Heavy and light chain mutations against a STAS domain-containing protein

The target is a STAS domain-containing protein from Alphaproteobacteria, and the sequence may be one domain of it. The binder is an antibody Fv, a heavy and a light variable domain, with each chain numbered sequentially from its first residue. All structures and outcomes here are computed, not measured, so every effect on binding is a prediction drawn from models.

Target: MSVHIADDVIRLEGACPVEEAETLLIALQQVPGRSVDISALASAHLAVIQVLFATRPNLVGSCANGFLETFVLPELRKGTG

Starting design: VH: QVQLQQSGADLVRPGASVKLSCTASGFTFSNSFIHWVKQRPEQGLEWIGRIYPGNGNTKYAPKFQDKATLTADTSSNTAYLQLSSLTSEDTAVYYCGRGSFLSSWGQGTTLTVSS VL: DIVMTQSQKLMSTSVGDRVSITCKASQIVETYVAWYQQKPGQSPKPLIYLASTRHTGVPDRFTGSGSGTDFTLTINNVQSDDLADYFCLQLIQRPLTFGAGTKLELK

This is the structural model for those sequences.
Amino acid sequence: MSVHIADDVIRLEGACPVEEAETLLIALQQVPGRSVDISALASAHLAVIQVLFATRPNLVGSCANGFLETFVLPELRKGTG
Amino acid sequence: QVQLQQSGADLVRPGASVKLSCTASGFTFSNSFIHWVKQRPEQGLEWIGRIYPGNGNTKYAPKFQDKATLTADTSSNTAYLQLSSLTSEDTAVYYCGRGSFLSSWGQGTTLTVSS
Amino acid sequence: DIVMTQSQKLMSTSVGDRVSITCKASQIVETYVAWYQQKPGQSPKPLIYLASTRHTGVPDRFTGSGSGTDFTLTINNVQSDDLADYFCLQLIQRPLTFGAGTKLELK
């Protein structure tokens, strides 16, 4: 399981494949303002990344994936400030 | 620098209503939860509820459902907590907080309900 | 409602000591626990979120640990400035609920 949904928080865990993109989108649409916890995220399919750019949720934590932290996640964080 | 600036201390009589304010800066107000928390020395910290300013959606703790009303004004970046039918049990410090993890807190507003 | 229990209300310590403040959830909260420091007359200051991640500016002598139901805030090399109340908070489920607090005082 790579997308875990709490009342006001979503956790991305491990490898997030394309199948989880719709789940993530629906959860962010149902309760806007949910933070997305990326502290356990290892990798994500482009579709999942595209959902994050489309919704621009508040991200919490840092993931261990150097490529995501260097080249992707900074761009997501720019729009939330 | 995220900032939450709360309204000043208030002294009110039992039975009245009061509206406390929390003005935000340093983040996109419409896109973060704003929480309200009550603190009394003997009862500690109690979560009242939260609002999503972007669409006005609210959730309340059950014990505050009939006491508190949360609103937000995105044009002024201000969230409000209205407390109705005040009693001595409403004497407390009230905080606003930002985000799902309450990562930023206002300075608090002291409310005193006295006859 | 999820009850967060801090079993010790008051802890006495000395500068340089190591103290551990515990918090137990009445049901599984995964890692959705935050810790706050509150000094008299001040608002709570965030210390730890996601059970173990320090907020920016928090000294590394503050560490959080645990998952599931049992959580610990550890203060290594206690300083006089650490005199405060410490609260845990669970954020997995509404209503959000706080522990009753642990007051840390210096001998």

The starting design sits over two target strands (Val9, Arg11, Ser35, Asp37) and the loops around them. On the heavy side, Arg50 in the second CDR loop forms a salt bridge with target Asp8, while its neighbour Tyr52 lies against target Pro32 and Gly33. Phe33 covers Asp8 and Gly33, and the backbone of Asn31 hydrogen-bonds to Asn58. In the third loop, Ser100 bonds to the backbone of Asp8 and to Ser35, and Phe101 rests on Val9 and Val60. On the light side, Thr31 bonds to Arg11, Tyr32 covers Val9 and Arg11, and Leu50 lies against Asp37 and Val60. The backbone of Ile92 bonds to the backbone of Asp7. Arg94 meets the acidic pair: it contacts Asp7 and Asp8 and forms a salt bridge with Asp8. This design is the first parent.

1. The first step is the light-chain mutation Ile92Tyr, in the third CDR loop. Predicted affinity stays about level, so the parent is unchanged. Ile92 holds the backbone of target Asp7 through its own backbone; Tyr92 gives that up and rests on Ala6 instead. Elsewhere, heavy Tyr52 reaches Val31 and the backbone of Gly33, and light Arg94 adds a salt bridge with Asp7, but heavy Asn31 and Ser100 each lose a hydrogen bond and heavy Phe33 leaves Gly33. These gains and losses probably offset one another.

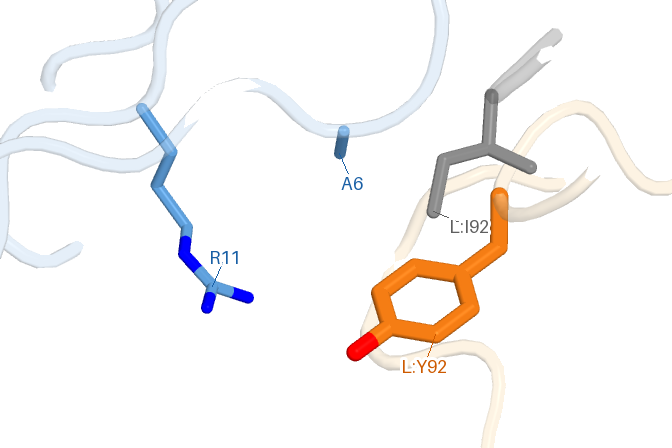
Light Ile92Tyr, drawn with target Ala6 and Arg11; the old side chain is gray, the new one orange and the target blue. Each close-up shows one of several predicted models, with close polar atoms joined by dashes; the description keeps to bonds found in a majority of the models.

2. This step combines four light-chain mutations, Glu30Ala/Tyr32Asp/Leu91Tyr/Ile92Val. Together they are computed to be strongly unfavorable, and the parent stays. In the parent, Tyr32 covers target Val9 and Arg11, Ile92 bonds to Asp7 through its backbone, and Glu30 and Leu91 only graze Arg11 and Val9. The model finds no dependable placement for the new version, so there are no new contacts to compare. Replacing the broad aromatic Tyr32 with a small charged residue may contribute, but the four changes cannot be separated.

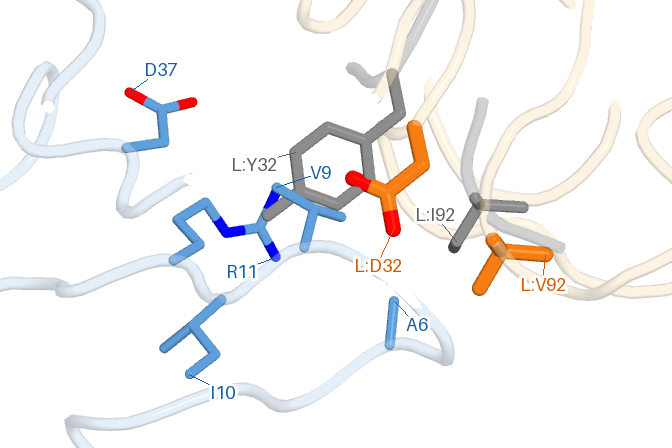
Light Tyr32Asp and Ile92Val, drawn with target Ala6, Val9, Ile10, Arg11 and Asp37.

3. Here the heavy-chain mutation is Phe101Ile, at the tip of the third CDR loop. It ranks worse, and the parent is kept. Phe101 touches both target Val9 and Val60; Ile101 keeps Val60 but loses Val9. Light Arg94 also loses its backbone bond to Asp7, despite new contacts from heavy Ser100 to Asp8, light Tyr32 to Ala6 and light Tyr49 to Val60. The likely reason is size: isoleucine is shorter than phenylalanine and covers less of this greasy patch.

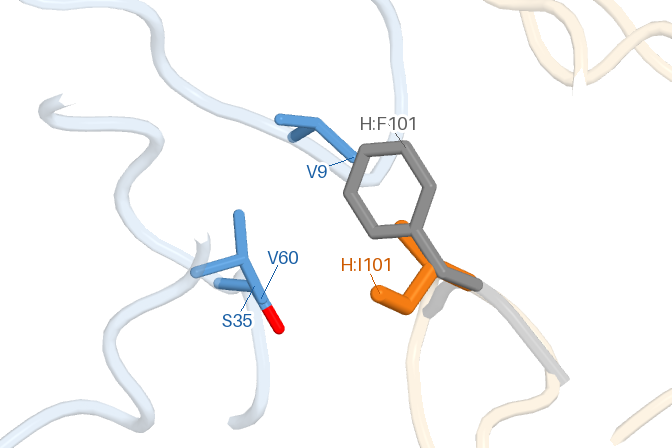
Heavy Phe101Ile, drawn with target Val9, Ser35 and Val60.

4. The same heavy position is changed again, this time as Phe101Met. Predicted affinity rises, and this version becomes the new parent. Met101 still rests on both Val9 and Val60, as Phe101 does, although light Thr31 loses its hydrogen bond to Arg11. A long, flexible, nonpolar side chain probably suits the two valines well, whereas the shorter isoleucine reaches only one of them.

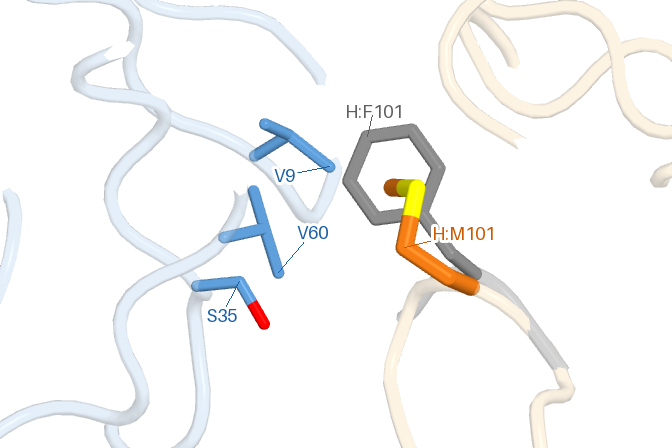
Heavy Phe101Met, drawn with target Val9, Ser35 and Val60.

5. Light Arg94Ser is tested alone, in the third CDR loop. The mutation is expected to hurt, and the Met101 parent carries on. Arg94 bonds to target Asp7 through its backbone, lies against that residue and forms a salt bridge with Asp8. Ser94 keeps the backbone bond and adds a hydrogen bond to Asp7, but the salt bridge is gone. Heavy Lys59 now pairs with Asp7, and light Thr31 and Tyr32 bond to Arg11, while heavy Ser100 lets go of the Asp8 backbone. The new contacts do not seem to make up for losing a positive charge beside two acidic residues.

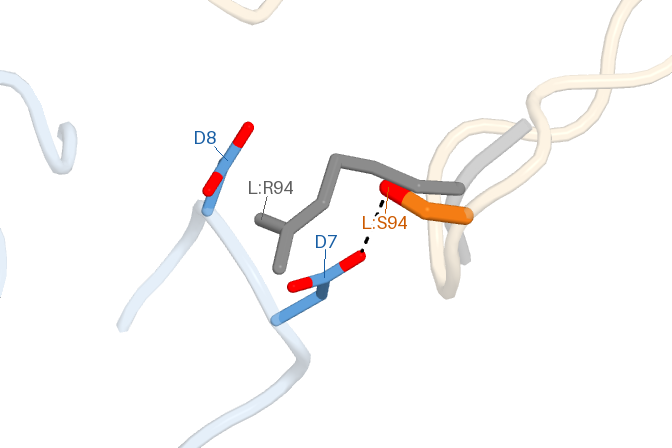
Light Arg94Ser, drawn with target Asp7 and Asp8.

6. Three heavy mutations and one light mutation come together: heavy Phe27Leu/Thr28Val/Tyr52Pro with light Ile92Thr. The set ranks worse than the parent, which is retained. Tyr52 spans target Pro32 and Gly33, while Pro52 just brushes Pro32. Positions 27 and 28 have only marginal contact with Gly79 and Gly81 to begin with, and light Thr92 stays as loosely placed near Ala6 and Asp7 as Ile92. Heavy Asn31 exchanges its bond to Asn58 for one to the backbone of Thr55, heavy Asn55 reaches the backbone of Gln30, and heavy Phe33 touches Arg34. Loss of the aromatic ring at 52 is a plausible cause, though this group does not isolate it.

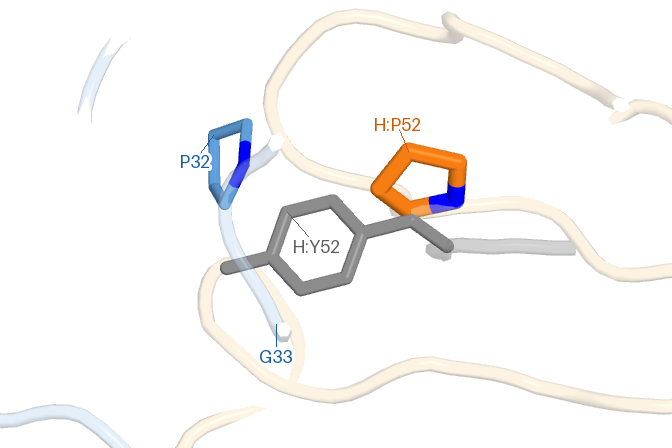
Heavy Tyr52Pro, drawn with target Pro32 and Gly33.

7. The light chain now takes Ile92Leu/Arg94Ser. Predicted affinity falls, and the parent does not change. Leu92 sits near target Ala6 and Asp7 with the same light touch as Ile92. The other changes repeat those seen with Arg94Ser alone: the salt bridge to Asp8 disappears, Ser94 bonds to Asp7, heavy Lys59 pairs with Asp7, and heavy Ser100 loses the Asp8 backbone. The missing arginine charge again looks like the likelier problem, since the contacts at 92 hardly differ.

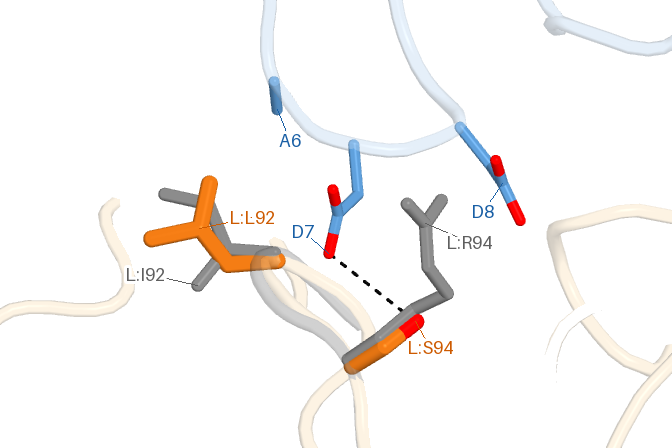
Light Ile92Leu and Arg94Ser, drawn with target Ala6, Asp7 and Asp8.

8. Heavy Arg50Ile is joined by light Glu30Gln/Leu50Lys/Gln93Glu. The combination is computed to be highly unfavorable, so the parent stands. In the parent, heavy Arg50 pairs with target Asp8, light Glu30 pairs with Arg11, light Leu50 lies on Asp37 and Val60, and light Gln93 is only just in reach of Asp7. With the mutations, the model cannot place the binder reliably. Two of the changes remove a charge that had an opposite partner, and a third puts a negative charge near Asp7; this probably weakens the match, but no single mutation can be blamed.

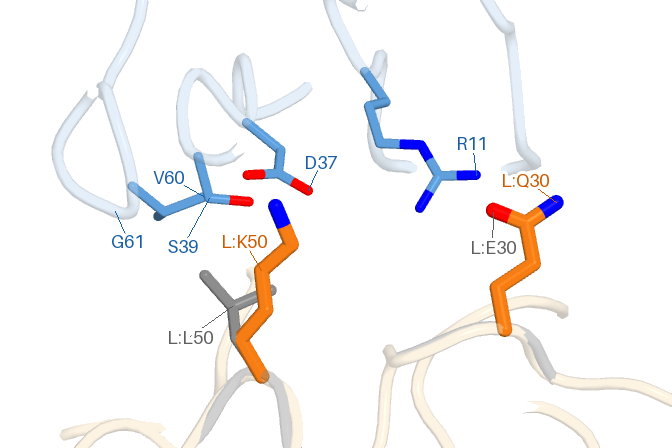
Light Glu30Gln and Leu50Lys, laid onto the parent's pose and drawn with target Arg11, Asp37, Ser39, Val60 and Gly61.

9. Two mutations in the heavy chain's second loop follow, Tyr52Gln/Gly54Ser. This pair ranks worse, and the parent remains. Gln52 still lies on target Pro32 and its side chain bonds to the backbone of Gly33, while Ser54 comes just within reach of Pro32. Heavy Phe33 gains Arg34, but heavy Asn31 loses Asn58 and heavy Ser100 loses the backbone of Asp8. A polar glutamine probably covers this spot less well than an aromatic ring, even with its new hydrogen bond.

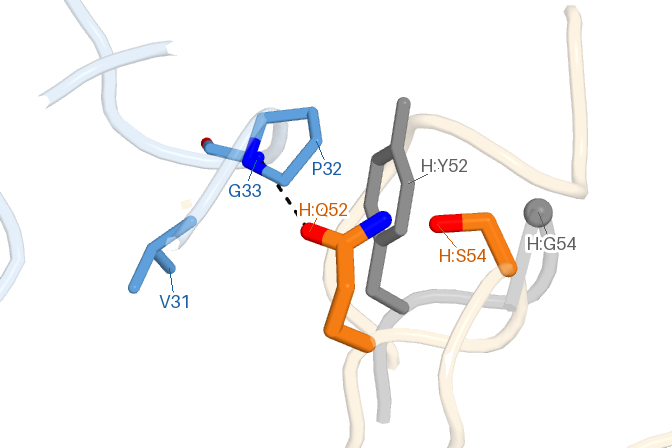
Heavy Tyr52Gln and Gly54Ser, drawn with target Val31, Pro32 and Gly33.

10. This step pairs heavy Tyr52Ile with light Tyr32Asn/Leu50Asp/Leu91Lys. Predicted affinity drops sharply, and the parent is kept. Heavy Tyr52 covers Pro32 and Gly33; light Tyr32 rests on Val9 and Asp37 and also hydrogen-bonds to Asp37; light Leu50 lies on Asp37 and Val60; light Leu91 skims Val9. No trustworthy arrangement emerges for the mutated version. Two aromatic residues are lost at once and an acid is placed near target Asp37, which together likely hurt, in shares that cannot be assigned.

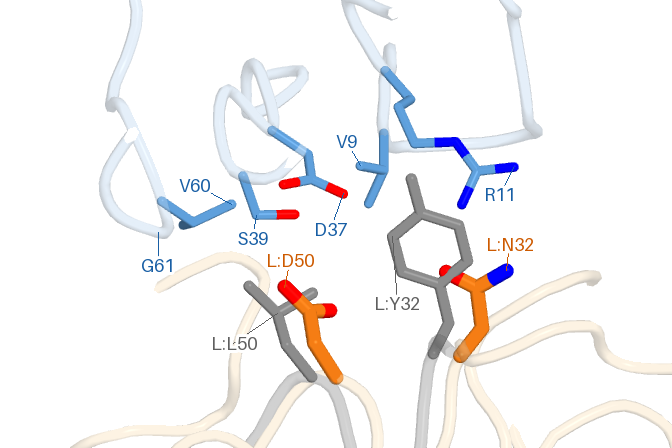
Light Tyr32Asn and Leu50Asp, laid onto the parent's pose and drawn with target Val9, Arg11, Asp37, Ser39, Val60 and Gly61.

11. Heavy Tyr52Gln is now made by itself. It ranks far worse, and the parent holds its place. The tyrosine's contact with target Pro32 and Gly33 has no reliable counterpart, because the model does not settle on a pose. Loss of the aromatic ring is again the probable reason. The contacts do not explain why the fall is steeper here than when the same mutation is accompanied by Gly54Ser.

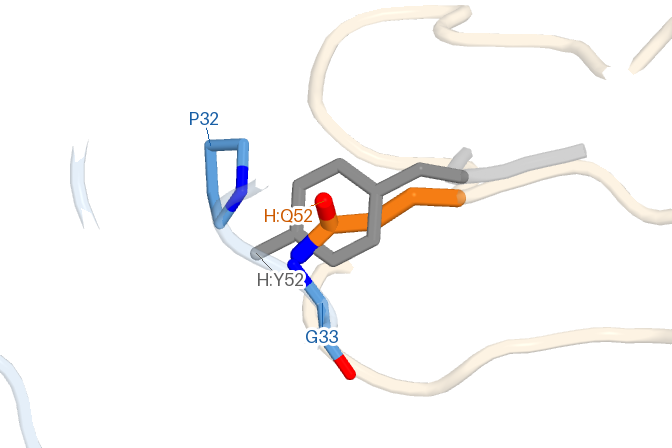
Heavy Tyr52Gln, drawn with target Pro32 and Gly33.

12. Heavy Asn55Ala/Ser100Gly/Leu102Ile and light Ile92Leu are made together. The group is expected to help, and it becomes the new parent. Ala55 now rests on target Pro32, which Asn55 only grazed, and light Leu92 settles on Ala6. Heavy Asn57 lies on Pro32 and bonds to its backbone, and heavy Phe33 gains Arg34. Against this, Gly100 gives up the serine's bonds to Ser35 and the Asp8 backbone, and residue 102 has no steady contact before or after. The added nonpolar contact may outweigh the lost hydrogen bonds, but credit belongs to the group as a whole.

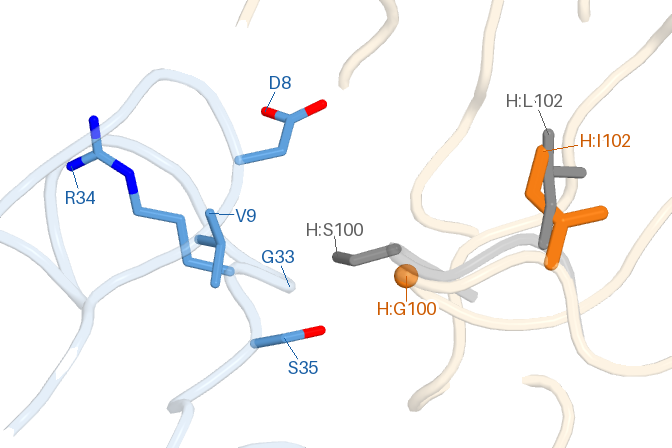
Heavy Ser100Gly and Leu102Ile, drawn with target Asp8, Val9, Gly33, Arg34 and Ser35.

13. On this new parent, the heavy mutations are Tyr52Gln/Gly99Ser. They are computed to be very unfavorable, so the parent is unchanged. Tyr52 still covers Pro32 and Gly33 before the change, while Gly99 has no steady target contact. Afterwards the binder has no dependable placement. The lost aromatic ring is a likely contributor, as in the other glutamine versions, though Gly99Ser could add to the damage.

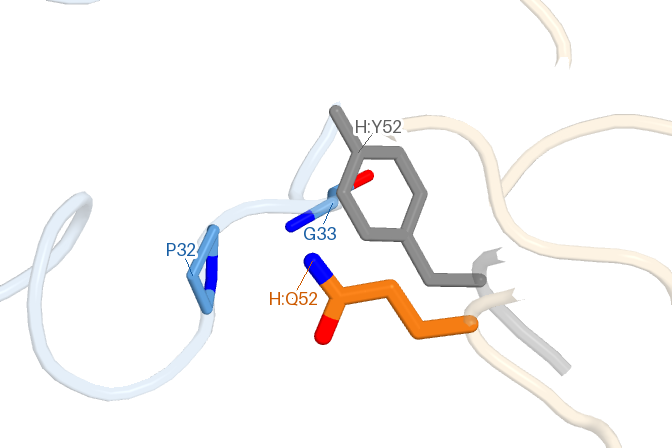
Heavy Tyr52Gln, drawn with target Pro32 and Gly33.

14. Heavy Asn57Glu is combined with light His55Gln. Predicted affinity rises, and this version becomes the parent. The contacts do not explain the gain: Asn57 lies on target Pro32 and bonds to its backbone, whereas Glu57 merely skims Val31. Heavy Phe33 also leaves Arg34, heavy Ala55 leaves Pro32, and light residue 55 has no steady contact in either form. The two mutations were not tested apart.

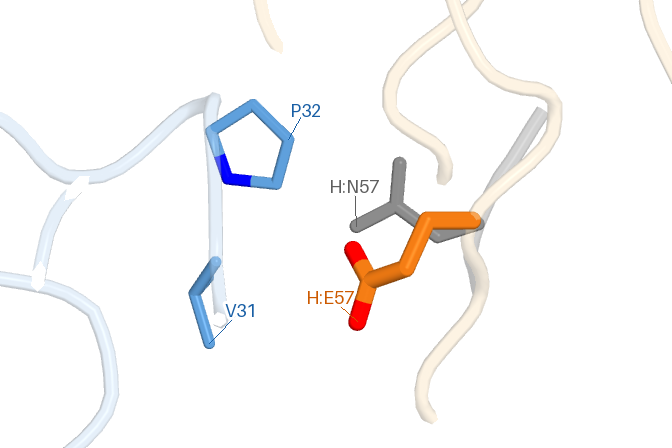
Heavy Asn57Glu, drawn with target Val31 and Pro32.

15. The heavy chain takes Asn31Ser/Arg50Lys. The pair ranks far worse, and the parent is retained. In the parent, the Asn31 side chain bonds to the backbone of target Arg56, and Arg50 forms a salt bridge with Asp8. The mutated version has no reliable pose. Lysine keeps the positive charge, so charge alone may not be enough at position 50, but the loss of Asn31 could also be responsible.

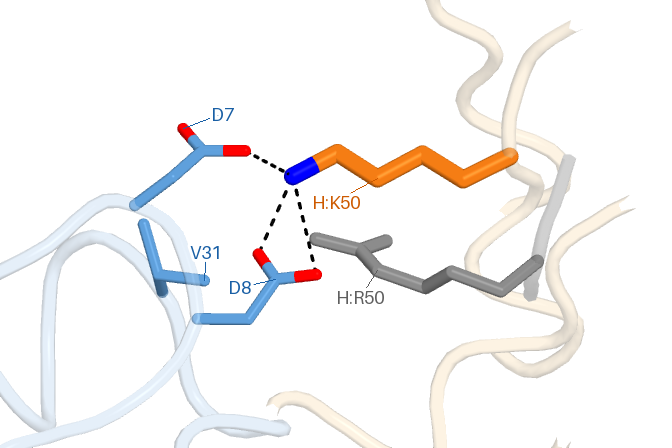
Heavy Arg50Lys, drawn with target Asp7, Asp8 and Val31.

The best design is therefore the parent from step 14. It carries heavy Asn55Ala/Asn57Glu/Ser100Gly/Phe101Met/Leu102Ile and light His55Gln/Ile92Leu, and is predicted to bind far better than the starting design.

Final design: VH: QVQLQQSGADLVRPGASVKLSCTASGFTFSNSFIHWVKQRPEQGLEWIGRIYPGAGETKYAPKFQDKATLTADTSSNTAYLQLSSLTSEDTAVYYCGRGGMISSWGQGTTLTVSS VL: DIVMTQSQKLMSTSVGDRVSITCKASQIVETYVAWYQQKPGQSPKPLIYLASTRQTGVPDRFTGSGSGTDFTLTINNVQSDDLADYFCLQLLQRPLTFGAGTKLELK

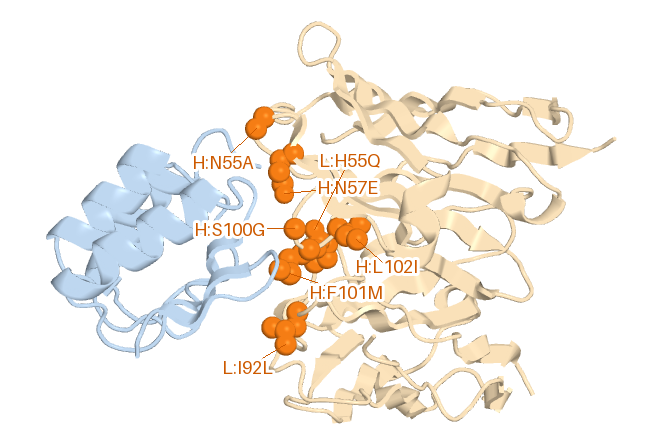
The whole final complex, with the target pale blue, the binder pale orange and the side chains that differ from the start shown as orange spheres.

What the predictions favor is a binder that matches the target's charges and covers its small nonpolar patches. Target Asp7 and Asp8 call for positive charge. Light Arg94 is the best-supported choice, since serine there ranks worse both alone and with Ile92Leu. Heavy Arg50 also appears important, but its replacements were tested only alongside other mutations. Light Glu30 offers the matching negative charge to target Arg11, with the same caveat.

Target Pro32 and Gly33 favor an aromatic residue at heavy 52. Tyrosine outranks every version carrying glutamine, proline or isoleucine there, and glutamine fails even on its own. Near Val9 and Val60, heavy 101 favors a long nonpolar side chain: methionine ranks above phenylalanine, and isoleucine below it. Light Tyr32 and Leu50 are best left alone, because the groups that put polar or charged residues there all fall sharply, though neither position was tested singly.

Light 92 looks more tolerant: tyrosine is neutral there, and leucine appears in both a better and a worse group. Glycine at heavy 100 and glutamate at heavy 57 are acceptable within their winning groups, but their separate effects remain unknown. The main things to avoid are removing the arginines that face the acidic pair, trading away heavy Tyr52, and placing charge where light Leu50 meets the target.